# Fitting a minibinder to an alpha/beta fold hydrolase

The binder in this study covers a patch of helix and loop on an alpha/beta fold hydrolase from Enterobacterales. One target helix displays methionine, serine, tyrosine, arginine and cysteine side chains, while the neighboring loops mix prolines with acidic residues.

Target sequence: MPLTSGIPQLSYVAEGKGPLVIMLHGLLMEGKSWFENGFSSVFSPFSHVVCPDLLGHGESEKSRVEELYTQQNQALSIVKIMDDLGYEKASVIGYSSGAWVGLGLLNHYSERLNSIVLGGWDFMNGLPDTPEGKLSFDMFMSYARCTAPELTSGISMEAQESARCFFNELRKYRRTKESLFPNKTPILIWGGASDPYYASMVETAQQHGLSMITGKGDHLSELSNPNKSSIHEILRFIESHEPSKSPVTFSSKYKSQ

Starting binder: MISRERLRELVERFLERMERALDFLKEEAEETGESAPDVVEEFRDVVAFGLAELGEFIRSAER

Backbone model:
């Protein structure tokens, strides 16, 4: 599918050579978080690891145009990275809002995927329901300030408004379509046992016959401080679904490694 | 059915998190000059989200 004009080019950090593995961060984080948590270093000896800053985050554009944040448009921005690097297929790891973007890839661009790992997302309900209704951005930010201040300290007004646009599109999520999970693309579910939405992730995996990896963390710590055993299980899953018969011609476009 | 002991454990952890969140907000307000009504409004939002998470933990404990 050709790239649409007007979809921003995302900034990314990259390391390694070989099959493409794209890692998608959660809200208020950035691509380098996958390097800082030790996750990408397990992959980079065997893979071309690419960790974009999703729209509104890190060094990527901080747009207030909410239409750019739709699940489909954000998935297209990932496909643009693949096209720019000269890859027809990639393996994808997405966590929380990154898993939501990954669902966009699965729904609209599954032919571009070797496999996908979807972590830290409630596939039944999306964002949680509170006594006052579906989680709002203001509630999310208040909670994040108290429970994960490292994600919110120093955030500019511009970055807050772009995160709000991103959040508003996340907030539209409704149950994953049943047809999506019977899918030719191999899917692995990933969740921490202490995540309040862990049971929902387990139920989704069971209902759709999907494999699942269970870590020990809560919603944030499973991404920020993952168990090495979980990372290695994810690596095994991804490697088992990579085609090794025909080398892909690689672009030399890299950010500093 | 969730046991009374398990329920108590979950509620106690929730309360500890809410107390820490309130302490954090009060300390930050002293540094920034935020008014007491603004602190209360923000804490209400934290409680609302925390209650959603508590509800999910309780539901999970019944499985």

Every structure and binding outcome here is a computational prediction, not a measurement.

The binder has 63 residues, and every residue numbered above 100 belongs to the target. The binder's first helix rests against R145 and C146, and its second crosses M139, S142 and Y143 on the way to P196. Each mutant is made from, and compared with, the best design so far, called the current lead.

## 1. E56M

For binding to the target, E56M is predicted to be beneficial. The glutamate on the binder's second helix lies against P196 and Y197. Methionine keeps both contacts and adds P128, and a flexible, nonpolar chain probably suits these rings better than a charge does. This mutant becomes the current lead.

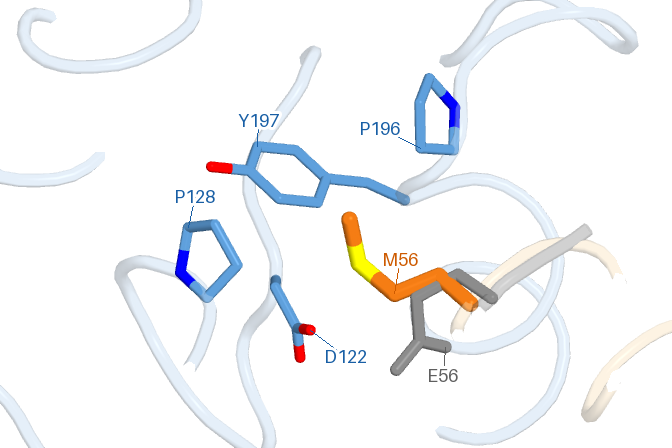
E56M beside target P128, P196 and Y197, with the old side chain gray, the new one orange and target residues blue. Throughout, dashed lines are the polar contacts of just the one model drawn; some don't hold up in repeat predictions, and the text doesn't count them.

## 2. F49N and A52H

With F49N and A52H, predicted binding weakens sharply. In the current lead, F49 nestles among P128, L135, F140 and Y143, while A52 meets T130. The mutant cannot be placed reliably, so its contacts are unknown. Putting polar asparagine in a greasy patch may hurt, as may enlarging the alanine. Neither mutation is kept.

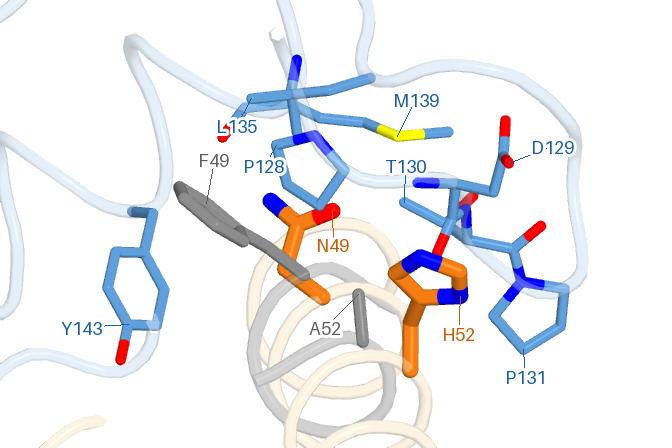
F49N and A52H overlaid on the earlier pose, near target P128, T130, L135 and Y143.

## 3. R63Q

If we introduce R63Q, we can expect steady binding. The binder's last residue gives up a salt bridge to E203 and only grazes A199, which suggests that this charge pair contributes little. The current lead stays.

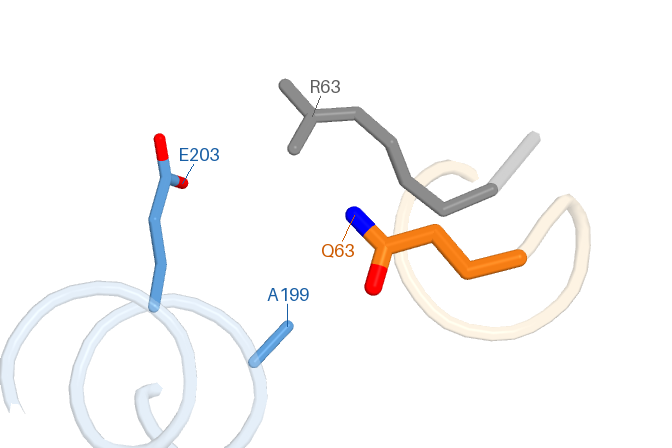
R63Q with target A199 and E203.

## 4. E42L and F49M

The E42L and F49M mutant is modelled as a far worse binder than the current lead. Leucine still touches S142 but cannot reproduce the glutamate's hydrogen bond to it or its salt bridge to R145. Methionine keeps the phenylalanine's partners except F140.

Elsewhere, binder D45 gains a hydrogen bond to S142 and V46 reaches C146, but E28 also loses its bridge to R145. Depriving that arginine of both acidic partners may be costly, though F49M could share the blame. Both mutations are dropped.

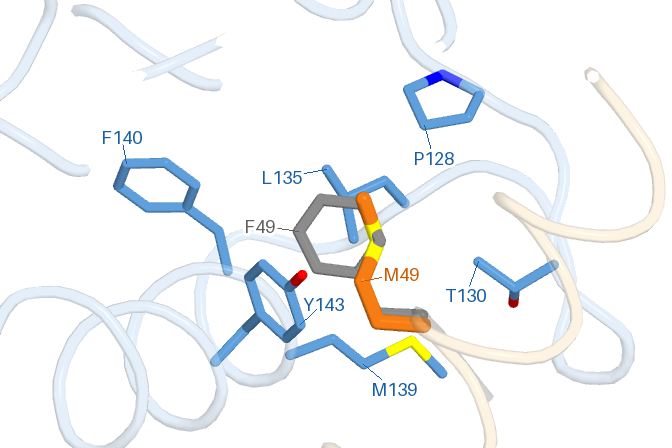
F49M among target P128, L135, F140 and Y143.

## 5. M18F

M18F is neutral for predicted binding. The methionine on the binder's first helix only brushes Y143, and phenylalanine finds no lasting target contact. The hydrogen bond from binder E42 to S142 disappears at no evident cost. The current lead is unchanged.

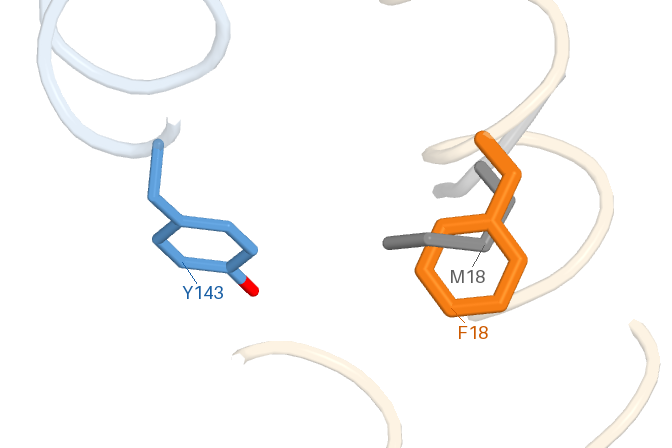
M18F near target Y143.

## 6. F49V and E53V

Together, F49V and E53V are beneficial for computed binding. The smaller V49 leaves P128 and F140, keeps L135 and Y143, and picks up M139. V53 stays against P196 but loses the glutamate's contact with Y143, including a hydrogen bond.

Removing a charge from nonpolar surroundings may outweigh that bond, or valine may fit well at 49; the pair cannot tell us which. Both mutations enter the current lead.

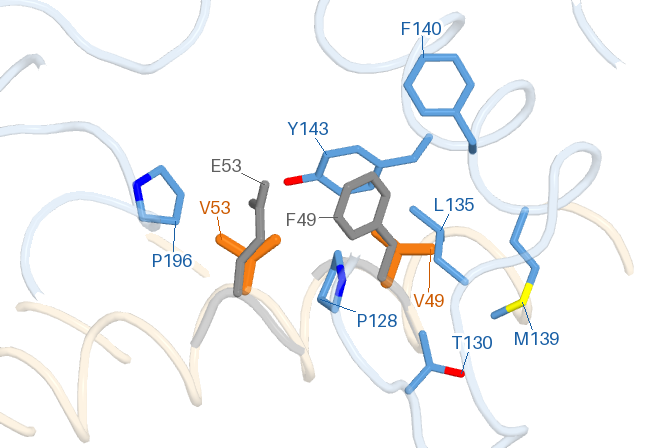
F49V and E53V with target L135, M139, Y143 and P196.

## 7. S60T

With S60T, predicted binding holds steady. Near the end of the binder's second helix, threonine's extra methyl group turns a glancing contact with A199 into firmer packing, and binder R44 gains a salt bridge to E132. Added contacts do not always pay, and S60 stays.

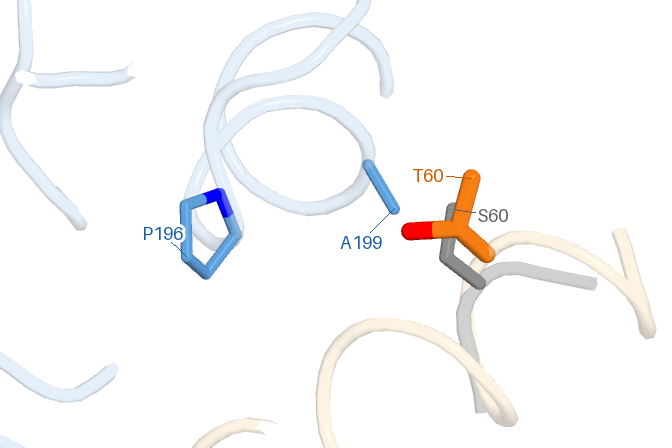
S60T beside target P196 and A199.

## 8. E28D and A52Y

If we introduce E28D and A52Y, the prediction is much looser binding. The shorter aspartate still pairs with R145, while tyrosine lies against D129 instead of alanine's partner, T130. A large ring may be hard to accommodate beside this target loop, although neither mutation is tested alone. The pair is discarded.

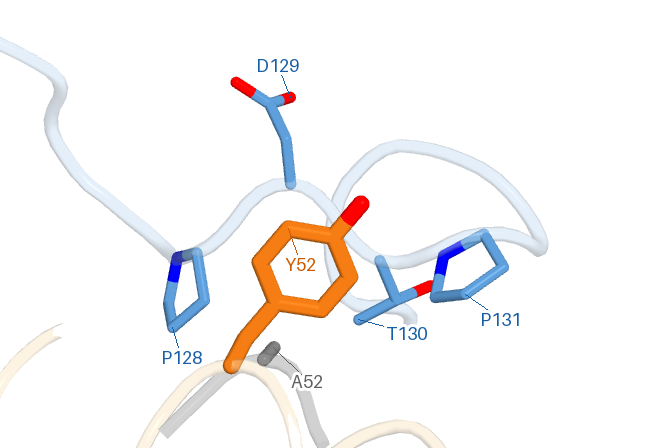
A52Y beside the target loop from P128 to P131.

## 9. R17L

The R17L mutant is predicted to bind about as well as the current lead. On the binder's first helix, leucine preserves arginine's contact with T147 and adds Y143. The positive charge seems dispensable, but the extra nonpolar contact brings no clear gain, so R17 remains.

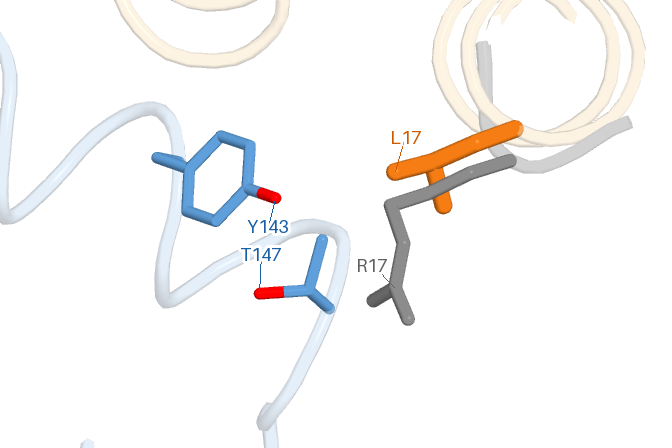
R17L with target Y143 and T147.

## 10. F24L and L25V

Combining F24L and L25V is strongly unfavorable for modelled binding. Both side chains on the binder's first helix shrink: L24 keeps C146 but loses R145, and V25 hardly reaches C146. The E28 bridge to R145 and the E42 hydrogen bond to S142 also go.

New contacts from binder R6 and L10 to S194, and from R17 to D218, do not compensate. This helix probably needs enough bulk to seat against the target, and the current lead keeps F24 and L25.

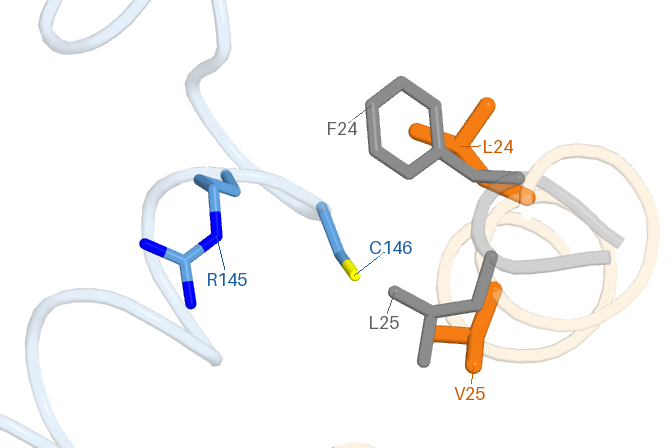
F24L and L25V facing target R145 and C146.

## 11. E31R

For target binding, E31R is predicted to be inconsequential. Neither side chain makes a lasting target contact from this spot on the binder's first helix. Nearby E28 loses its bridge to R145, which suggests that this bridge alone is expendable. The mutation is not adopted.

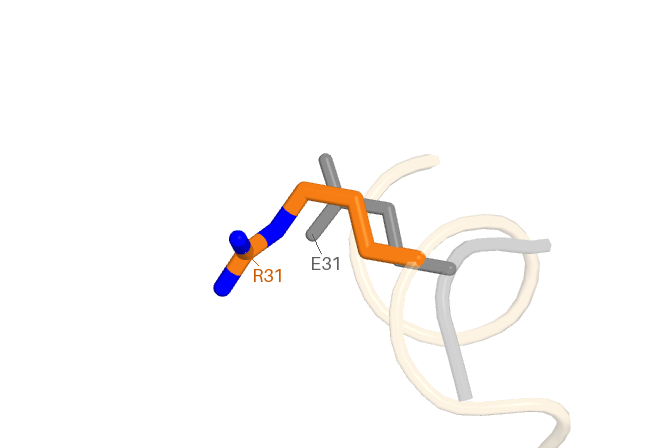
E31R, with no target residue close enough to draw.

## 12. F57N and R63Q

With F57N and R63Q, predicted binding improves. F57 rests on D195 and P196, whereas asparagine only skims them and S194. At the binder's tip, Q63 settles against Y198 and A199, replacing arginine's faint contacts with A199 and E203.

The unmutated binder residue S60 now packs against Y198 and gains hydrogen bonds to the backbone of P196 and Y198. Losing the bulky ring may let this end of the helix settle closer. R63Q alone makes little difference in an earlier lead, which hints at F57N or the combination as the cause. Both are carried forward.

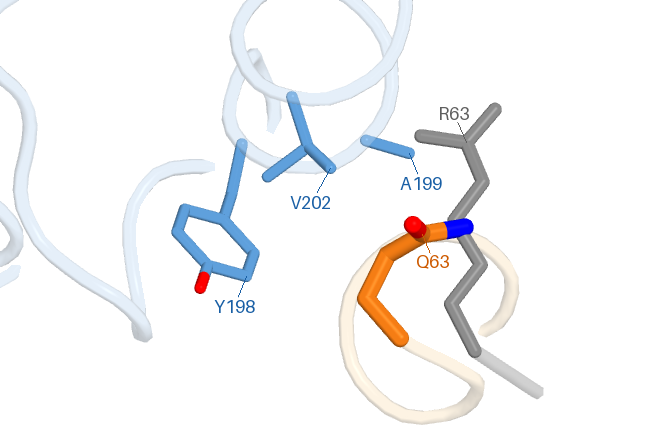
R63Q near target Y198, A199 and V202, with the old binder overlaid on the new pose.

## 13. V46F and A52N

If we introduce V46F and A52N, we can expect far looser binding. V46 sits against S142 and Y143, while phenylalanine keeps Y143 and trades S142 for C146 and T147. N52 loses T130 and scarcely meets D129. Binder R17 also leaves T147, and V49 leaves L135, as though the larger side chains lever the binder out of place. Neither is retained.

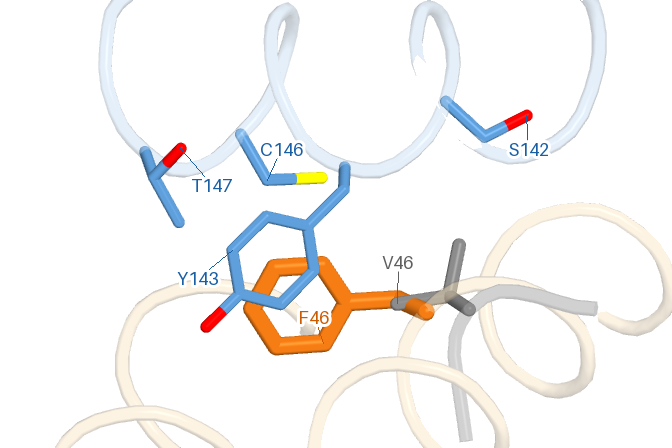
V46F with target S142, Y143, C146 and T147.

## 14. V49L and S60L

The V49L and S60L mutant is predicted to be a worse binder than the current lead. L49 holds L135 and Y143 but loses M139. L60 touches Y198 and A199 but lacks the hydroxyl of serine, and the hydrogen bonds to the backbone of D195, P196, Y198 and A199 vanish.

Binder Q63 also loses Y198, while A48 gains E132. The missing hydrogen bonds are a plausible cause, though V49L may contribute. The current lead stands.

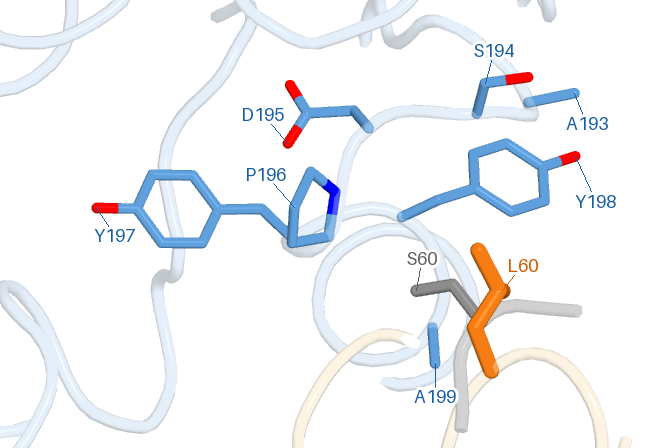
S60L beside target residues A193 to A199.

## 15. D45M

D45M is neutral for computed binding. On the binder's second helix, methionine keeps aspartate's contact with M139 and adds D138, while binder A48 and L51 reach E132 and P131, respectively. The contacts do not explain why no gain follows. D45 stays.

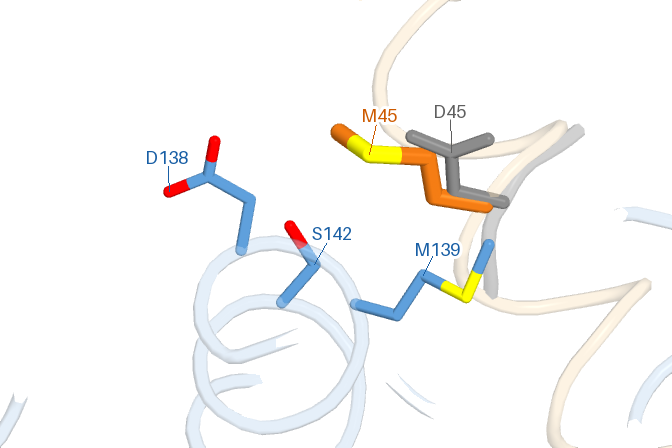
D45M with target D138, M139 and S142.

## 16. V49I and S60E

For binding to the target, V49I with S60E is predicted to be very harmful. No dependable bound arrangement emerges, so we can reason only from the current lead. Glutamate would put a long, charged chain where serine bonds to the target backbone, and isoleucine would add bulk against L135, M139 and Y143. Either could matter, and both are dropped.

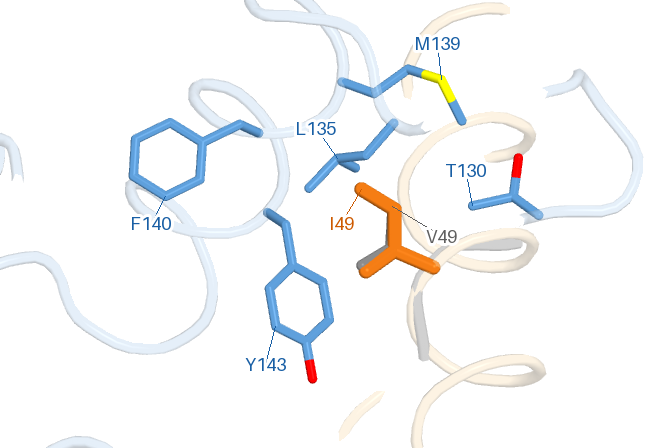
V49I near target L135, M139, F140 and Y143.

## 17. E41A

With E41A, modelled binding holds steady. Neither glutamate nor alanine engages the target consistently from this position on the binder's second helix, so there is probably little to lose or gain. The current lead keeps E41.

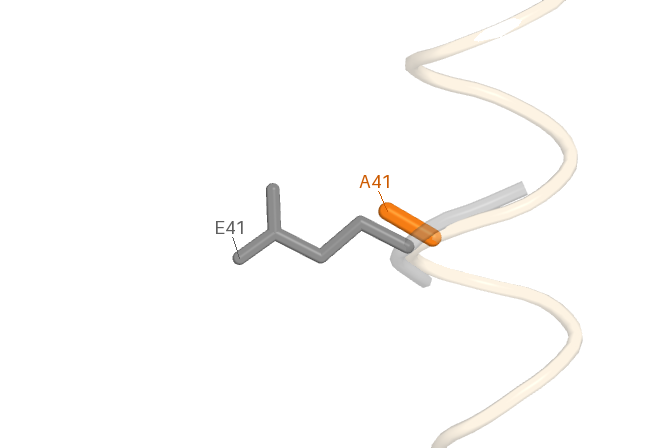
E41A, with no target residue within drawing distance.

## The final design

The best design is mutant 12, which carries F49V, E53V, E56M, F57N and R63Q. It is predicted to bind far better than the starting binder, with a confidently modelled interface.

Final sequence: MISRERLRELVERFLERMERALDFLKEEAEETGESAPDVVEEFRDVVAVGLAVLGMNIRSAEQ

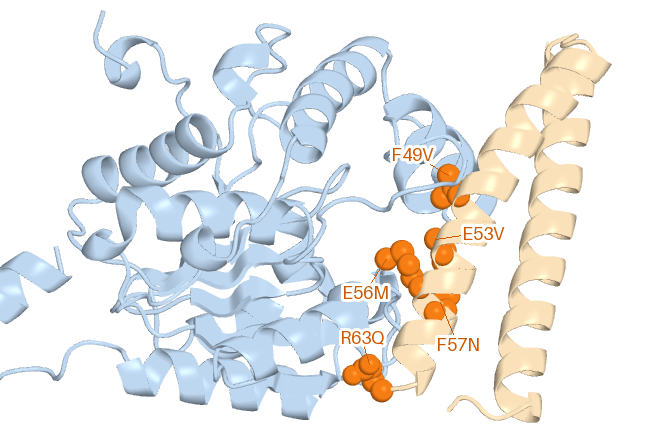
The final complex, with the target pale blue, the binder pale orange and the mutated side chains as orange spheres.

## What this target wants

The predictions favor a compact, nonpolar face on the binder's second helix: V46 against S142 and Y143, V49 among L135, M139 and Y143, and a small A52 beside T130. Valine at 49 is favored in combination with valine at 53. Methionine at 56, spanning P128, P196 and Y197, is the only mutation that improves predicted binding on its own.

Toward the binder's tip, they favor polar residues, with N57 and Q63 flanking a small S60 that hydrogen bonds to the target backbone. On the first helix, they favor bulky, hydrophobic F24 and L25 over C146. Acidic E28 and E42 pair with the neighboring R145, although the E28 bridge appears optional.

The changes to avoid are enlarging 46, 52 or 60, shrinking 24 and 25, making 49 polar, and removing the acid at 42, though each of these warnings rests on paired mutations. The substitutions tried at binder positions 17, 18, 31, 41 and 45 leave predicted binding about the same.